Nanobody design against a gammaproteobacterial acyl carrier protein

Target sequence: MVNLDVIKKALEESGAAVDTEGLVLDKTFEEAGFDSLDMFNLFVELEQLTGHQVPDELIDELTSPAALIAYFSKLND

Starting nanobody (VHH) sequence: QVQLVESGGGLVQAGGSLRLSCAASGATGDFIVMTWFRQAPGKEREFVAAVISSNGHTTYLPSVKGRFTISRDNAKNTVYLQMSSLKPEDTAVYYCGGLLSDPDDPNDVKDYWGQGTQVTVSS

Predicted structure:
Amino acid sequence: MVNLDVIKKALEESGAAVDTEGLVLDKTFEEAGFDSLDMFNLFVELEQLTGHQVPDELIDELTSPAALIAYFSKLND
Amino acid sequence: QVQLVESGGGLVQAGGSLRLSCAASGATGDFIVMTWFRQAPGKEREFVAAVISSNGHTTYLPSVKGRFTISRDNAKNTVYLQMSSLKPEDTAVYYCGGLLSDPDDPNDVKDYWGQGTQVTVSS
Repeated sequence: MVNLDVIKKALEESGAAVDTEGLVLDKTFEEAGFDSLDMFNLFVELEQLTGHQVPDELIDELTSPAALIAYFSKLND
Repeated sequence: QVQLVESGGGLVQAGGSLRLSCAASGATGDFIVMTWFRQAPGKEREFVAAVISSNGHTTYLPSVKGRFTISRDNAKNTVYLQMSSLKPEDTAVYYCGGLLSDPDDPNDVKDYWGQGTQVTVSS
């Protein structure tokens, strides 16, 4: 299951320079200091972990850990 | 036990409107996010909308943006999906979802899922 620690680890492994300790469930990745390249790399890493690609049309819409976790939680059924 | 129960589905002509409701029962905690997903026959489940409880931020599948509105009534522990300008391609079973967080451990989230309500849009 994708959770906050999985997201933090994926950001770190994808090479994000921003410290993930400021990331919380209900605030945006932008508020935590992550940019669009960080988000692209995060989604690539999560695709590798889960087998599910985030559709291009949703990349700009899934802007917080809570939204992202909710998205992935329903796909793995 | 926590249950999410969807209602408001039905048959509607293209261009019409429906309002879906999702009532949480048995829940004593706060959902950090509530969602709508849909699944048409032969297709994978598709994200439709989400609302973040703490700040009211909404997220939409771009193909429904401007036609669907997600909203939440915190006092009733209920989430709604107002659908307008419905198209035959909106035909699906619509599922309500919710994430309940443990206030002592933000990595310990519980994922809940309703049984779905059928929406059929005729051309």

The site on the acyl carrier protein combines nonpolar helical surface (Leu58, Ala66, Ile69, Ala70, Tyr71) with charged side chains such as Glu61 and Lys74, the Leu25–Asp26 loop, and the N-terminal stretch around Leu4. The starting nanobody covers it with all three CDRs and part of its framework. Numbering is sequential along each chain and follows no antibody scheme.

All structures and binding effects here are inferred by computation, not observed in experiments. Each round makes replacements in the baseline, the best binder up to that point, and is compared with it.

1. Y112N replaces a CDR3 tyrosine whose backbone hydrogen-bonds to the target's Lys74. Within the binder, the change leaves predicted affinity about the same, and the baseline stays. Asn112 keeps no consistent contact, which suggests that neither the ring nor that bond is essential.

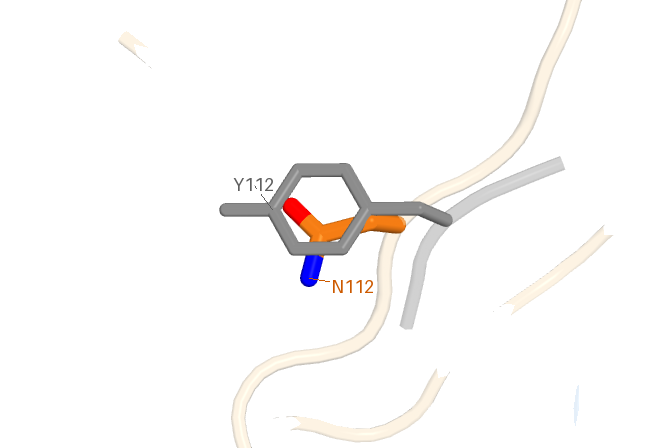
Y112N, with no target residue near enough to draw; close-ups show the old side chain in gray, the new one in orange and target residues in blue. These views use one predicted model apiece and draw its polar contacts as dashes; a bond that most other predictions lack is treated as absent in the text.

2. L99F changes a CDR3 leucine lying against the target's Ile69 and Ala70. This variant is predicted to bind more tightly and becomes the baseline. Phe99 keeps both contacts and reaches the target's Ser73, so broader coverage of the helix is a plausible reason. The gain comes even though the binder's Asp111 loses its hydrogen bond to Ser73 and its salt bridge to Lys74.

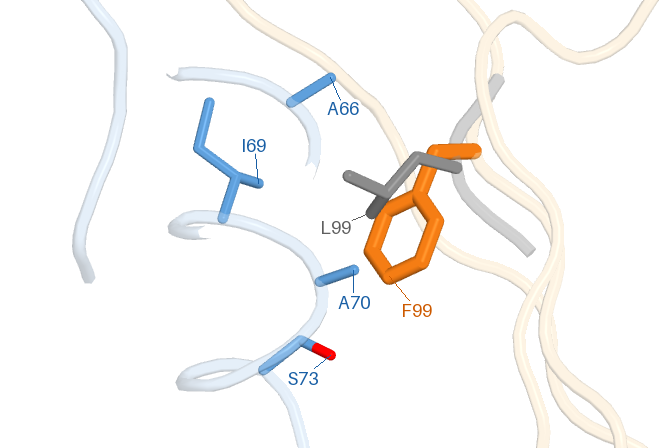
L99F beside the target's Ala66, Ile69, Ala70 and Ser73.

3. I52H+S54R alters two CDR2 residues: Ile52 rests on the target's Ala66, and Ser54 hydrogen-bonds to its Asp26. For this variant, computed affinity declines sharply, and the baseline stands. The model cannot place the binder reliably. Arginine might seem a good partner for Asp26, but either larger side chain could crowd the loop.

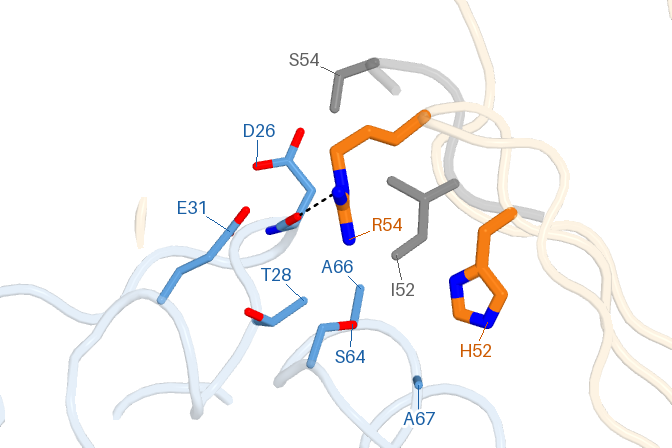
I52H+S54R near the target's Asp26, Thr28, Glu31 and Ala66.

4. S54F+N107F replaces Ser54, the partner of the target's Asp26, and CDR3 Asn107, which lies against its Leu4. From what the model says, the pair likely diminishes binding greatly, so it is dropped. Phe54 spreads over the target's Asp26, Lys27, Thr28 and Ser64, while Phe107 meets Leu4 and Lys8. However, the binder's Ser54 and Asn55 hydrogen bonds to Asp26 are both gone. Extra contact with a largely polar surface may be poor compensation.

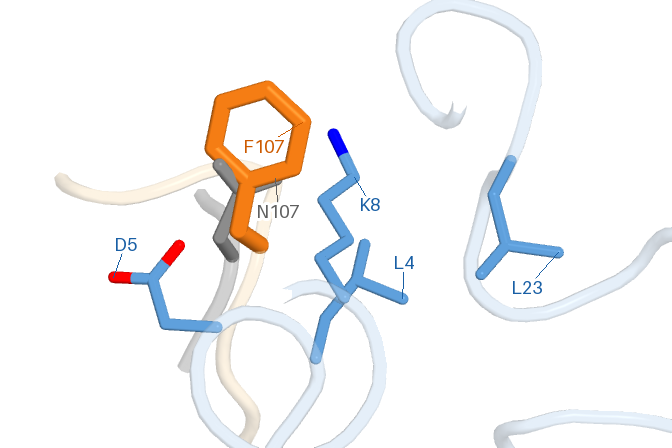
N107F with the target's Leu4, Asp5, Lys8 and Leu23.

5. T35F+S101L changes CDR1 Thr35 and CDR3 Ser101, which only graze the target's Ala70 and Leu25, respectively. Predicted binding strength seems far lower than for the baseline, which is kept. No dependable binding geometry emerges. A light contact need not mean spare room, and a ring at 35 may not fit, although its effect cannot be separated from that of Leu101.

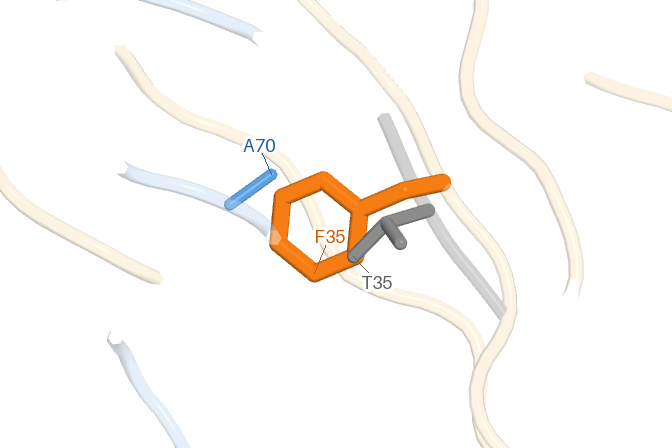
T35F next to the target's Ala70.

6. V33L+I52R replaces a CDR1 and a CDR2 residue that both sit against the target's Ala66. Predicted affinity goes down steeply, and neither replacement is kept. The model settles on no trustworthy complex. Alanine lets a partner approach closely, so added bulk or a buried charge could be disruptive here.

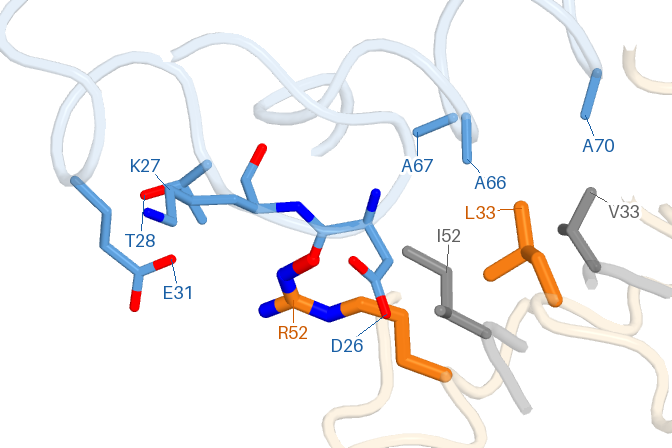
V33L+I52R around the target's Asp26, Ala66, Ala67 and Ala70.

7. F99I+D111S changes Phe99, which covers the target's Ile69, Ala70 and Ser73, and CDR3 Asp111, which now has no lasting partner. Within the binder, the change increases predicted affinity, and both replacements enter the baseline. Ile99 contacts the target's Ile69, and Ser111 brushes Met1 and Ser73. The binder's Val33 gains contact with Ala70, and its Phe47 with Leu58. Smaller side chains may let the surfaces settle together, and shedding an unpaired charge may also help.

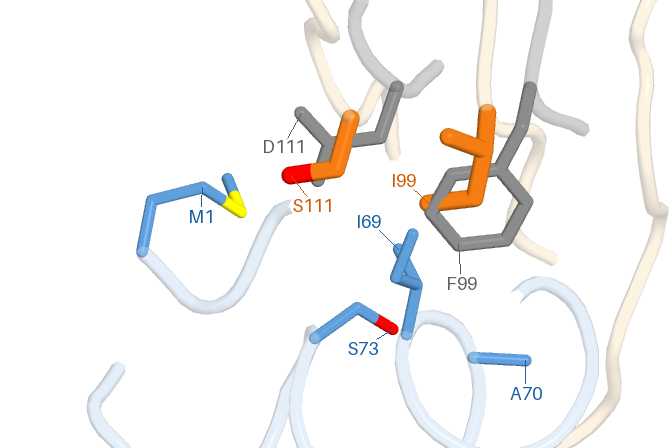
F99I+D111S with the target's Met1, Ile69, Ala70 and Ser73.

8. T59S+S101Q replaces CDR2 Thr59, which touches the target's Glu61 and hydrogen-bonds to its backbone, and Ser101, at the edge of its Leu25. The variant is expected to bind more tightly and becomes the baseline. Ser59 preserves both Glu61 interactions, while the longer Gln101 lies against Leu25. The binder's Asn107 trades earlier bonds for backbone-to-backbone hydrogen bonds with the target's Leu4 and Asp5, plus a bond to Lys8. Better seating of CDR3 may explain the gain, but neither replacement can take sole credit.

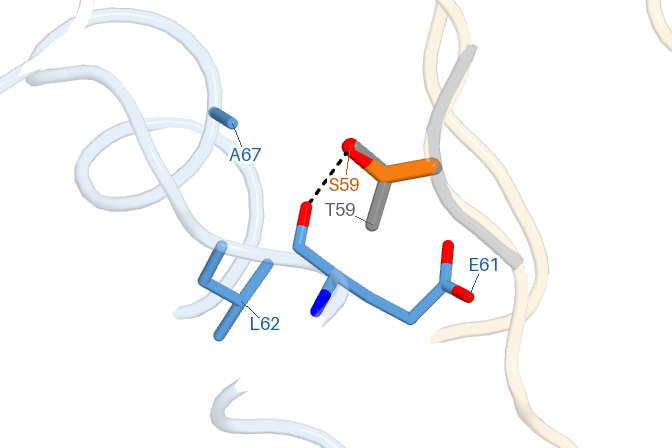
T59S beside the target's Glu61, Leu62 and Ala67.

9. I99F puts the ring back where Ile99 now touches the target's Ile69 and Ala70. For this variant, modelled affinity declines, so isoleucine stays. Phe99 again reaches Ser73, but the binder's Asn107 loses its bonds to Asp5 and Lys8, and its Asp108 loses one to Asn3. Although phenylalanine outperforms leucine in round 2, in this setting its bulk seems to unsettle the rest of CDR3.

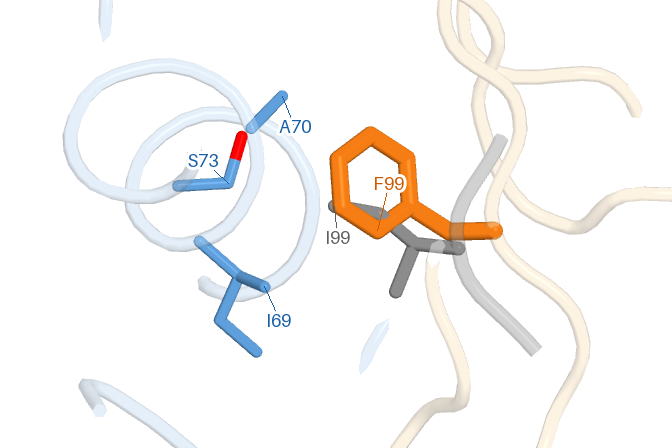
I99F against the target's Ile69, Ala70 and Ser73.

10. I52V shortens the side chain resting on the target's Ala66. From what the model says, it likely has little effect on binding, and the baseline is unchanged. Val52 contacts the target's Asp26 instead, and the binder's Phe47 leaves Leu58. A slightly smaller branched hydrophobe appears to be tolerated.

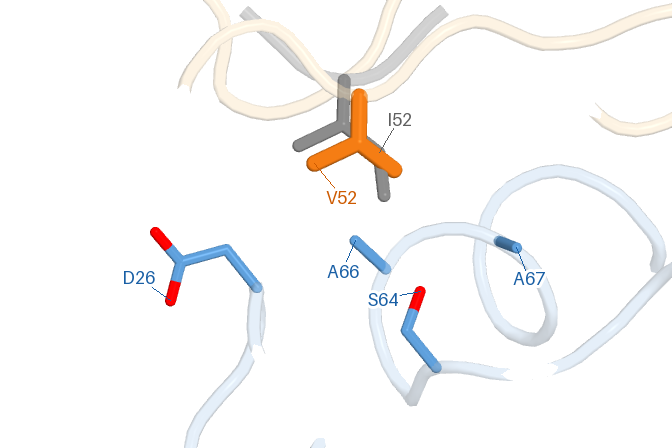
I52V among the target's Asp26, Ser64, Ala66 and Ala67.

11. S59T+D108S changes Ser59, bonded to the backbone of the target's Glu61, and CDR3 Asp108, bonded to its Asn3. Computed binding strength seems lower than for the baseline, and the pair is discarded. Both hydrogen bonds survive. The binder's Phe47 loses Leu58, but that also happens without penalty in round 10, so the contacts do not explain the drop.

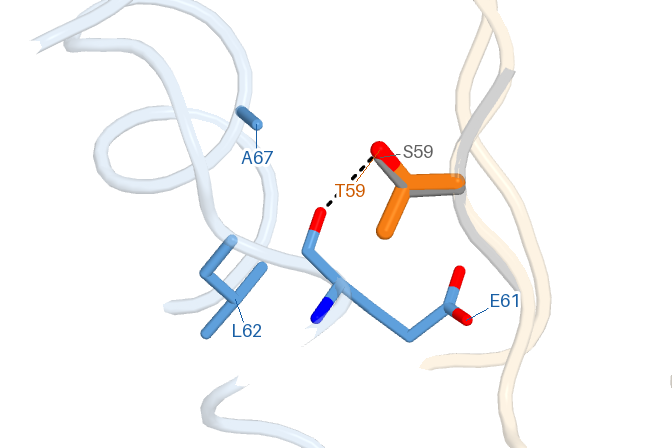
S59T with the target's Glu61, Leu62 and Ala67.

12. S59T+D108N revisits the same partners of the target's Glu61 and Asn3, with an amide at 108. Predicted affinity goes down, and the baseline holds. Both bonds again persist, while the binder's Phe47 and Lys65 lose close contact with Leu58 and Glu61, respectively. Rounds 11 and 12 each add a methyl at 59 and remove the charge at 108, so either could be responsible.

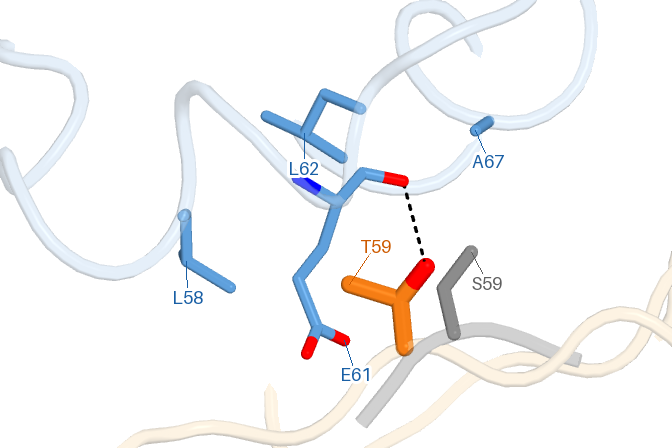
S59T near the target's Leu58, Glu61, Leu62 and Ala67.

13. P106T replaces a CDR3 proline that skims the target's Leu4 and Leu25. Within the binder, the change does not appreciably alter predicted affinity, and it is not adopted. Thr106 remains only faintly in touch with Leu25, consistent with a peripheral position that does not need proline's rigidity.

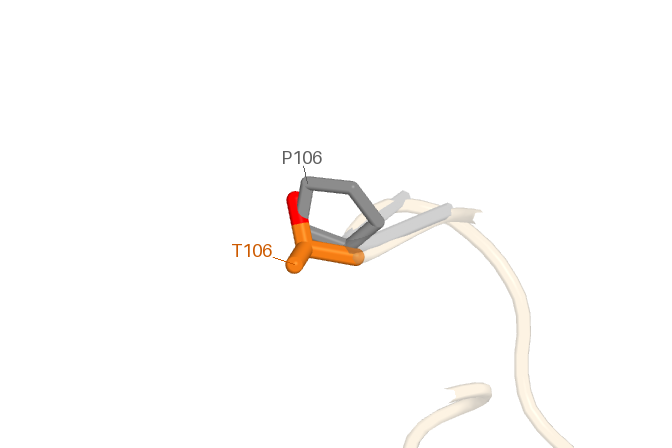
P106T, with no target residue close enough to draw.

14. I32Y+S111N changes CDR1 Ile32, set against the target's Leu25, and Ser111, lightly touching its Met1 and Ser73. The variant is predicted to bind much more loosely and is set aside. Tyr32 adds contact with the target's Ala66, and Asn111 stays marginal, but the binder's Asn107 loses its bonds to Leu4, Asp5 and Lys8. One or both larger residues may displace CDR3.

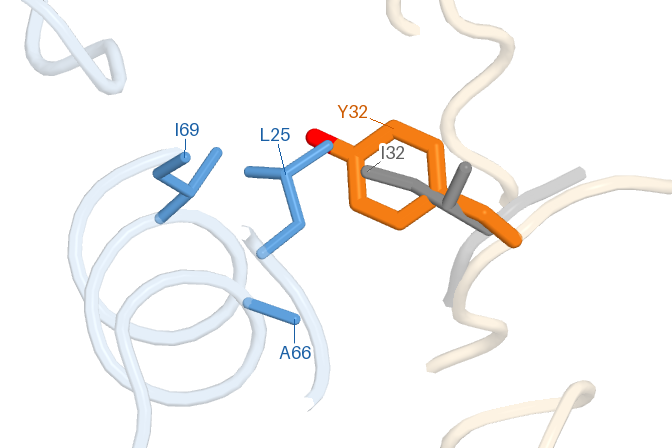
I32Y beside the target's Leu25, Ala66 and Ile69.

15. I52T puts a hydroxyl into the side chain that meets the target's Ala66. For this variant, expected affinity declines sharply, so Ile52 remains. Thr52 makes only glancing contact with the target's Asp26, Ser64 and Ala66, and the binder's Asn107 again loses its three bonds. Valine has nearly the same shape and is tolerated, which points to polarity as the problem.

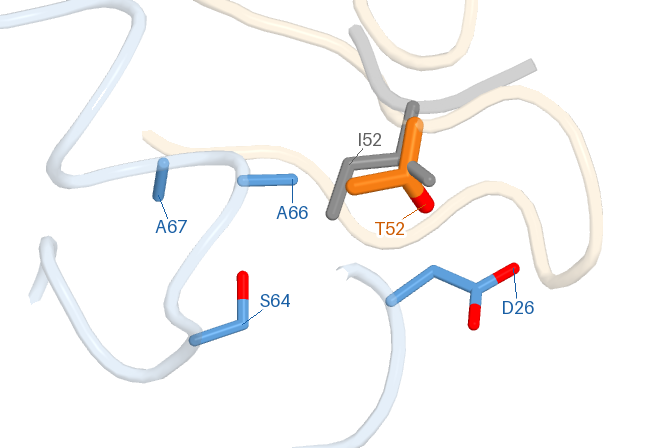
I52T among the target's Asp26, Ser64, Ala66 and Ala67.

16. S54K+S111Y replaces Ser54, hydrogen-bonded to the target's Asp26, and Ser111, on the fringe of its Met1 and Ser73. From what the model says, the pair likely diminishes binding, and the baseline is retained. Tyr111 contacts the target's Met1, Ile69 and Ser73 and bonds to the Val2 backbone. Lys54 lies against Asp26 without forming a salt bridge. Losing the serine's bond may outweigh the new contacts, or the tyrosine may itself be unfavorable.

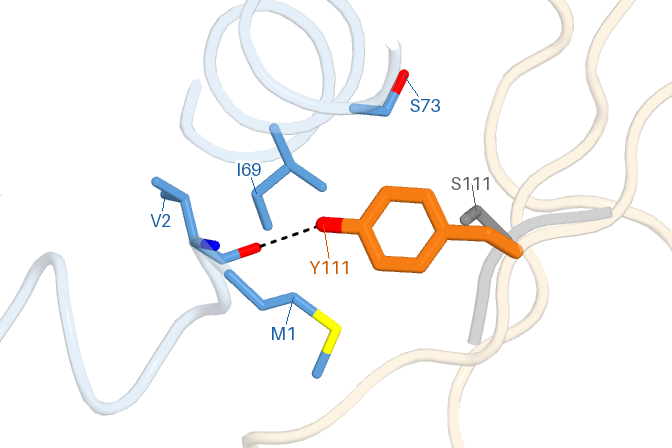
S111Y with the target's Met1, Val2, Ile69 and Ser73.

17. S54F+D108A replaces the residues that hydrogen-bond to the target's Asp26 and Asn3. Modelled binding strength seems lower than for the baseline, which stays. Phe54 leans on Asp26 and Ala108 hardly reaches Asn3, and neither side chain can hydrogen-bond. The binder's Asn55 and Asn107 also lose bonds to the Asp26 and Asp5 backbones. The loss of polar pairing is a likely cause.

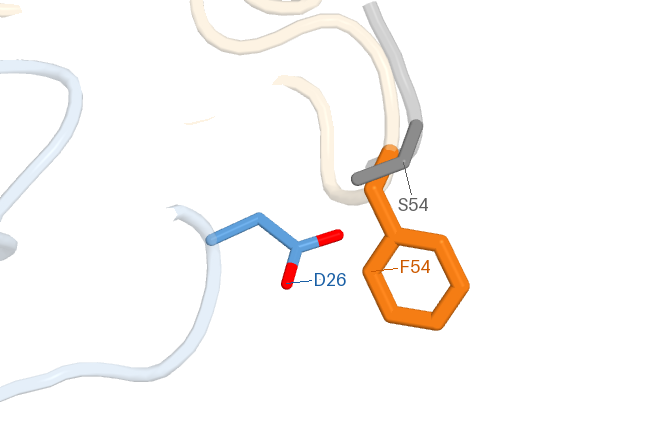
S54F next to the target's Asp26.

The best design overall is the round 8 baseline, which carries T59S+L99I+S101Q+D111S relative to the start. It is predicted to bind far better than the starting nanobody, and its interface is modelled with confidence.

Final sequence: QVQLVESGGGLVQAGGSLRLSCAASGATGDFIVMTWFRQAPGKEREFVAAVISSNGHTSYLPSVKGRFTISRDNAKNTVYLQMSSLKPEDTAVYYCGGILQDPDDPNDVKSYWGQGTQVTVSS

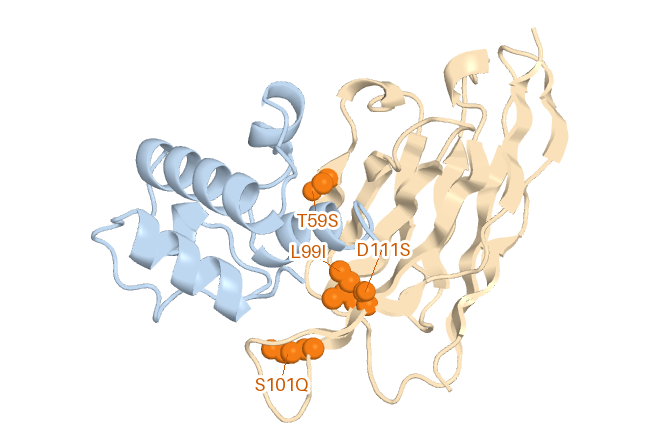
The final complex, with the target in pale blue, the binder in pale orange and side chains that differ from the start as orange spheres.

The predictions favor compact side chains over the target's Ala66, Ile69 and Ala70: the binder's Val33, Thr35 and Ile99, with isoleucine or valine at 52. Its Ile32 and Gln101 cover the target's Leu25. Framework residues, never varied here, also carry the modelled interface. Phe37, Phe47 and Trp113 cover the target's Leu58, Tyr71 and Lys74, while Arg45 and Lys65 form salt bridges with its Asp77 and Glu61.

Around this core, the predictions favor small polar binder residues: Ser54 and Asn55 at the target's Asp26, Ser59 at Glu61, Asn107 at Leu4, Asp5 and Lys8, Asp108 at Asn3, and serine at 111. Binder positions 106 and 112 each tolerate the one replacement tried.

The clearest things to avoid are a polar residue at 52 and, in the final setting, phenylalanine at 99. Larger residues at 32, 33, 35, 54, 107 and 111, and loss of the charge at 108, also accompany weaker predicted binding, though only in paired replacements. Added contacts tend not to pay when existing hydrogen bonds to the target's Asp26 or N-terminal stretch are lost.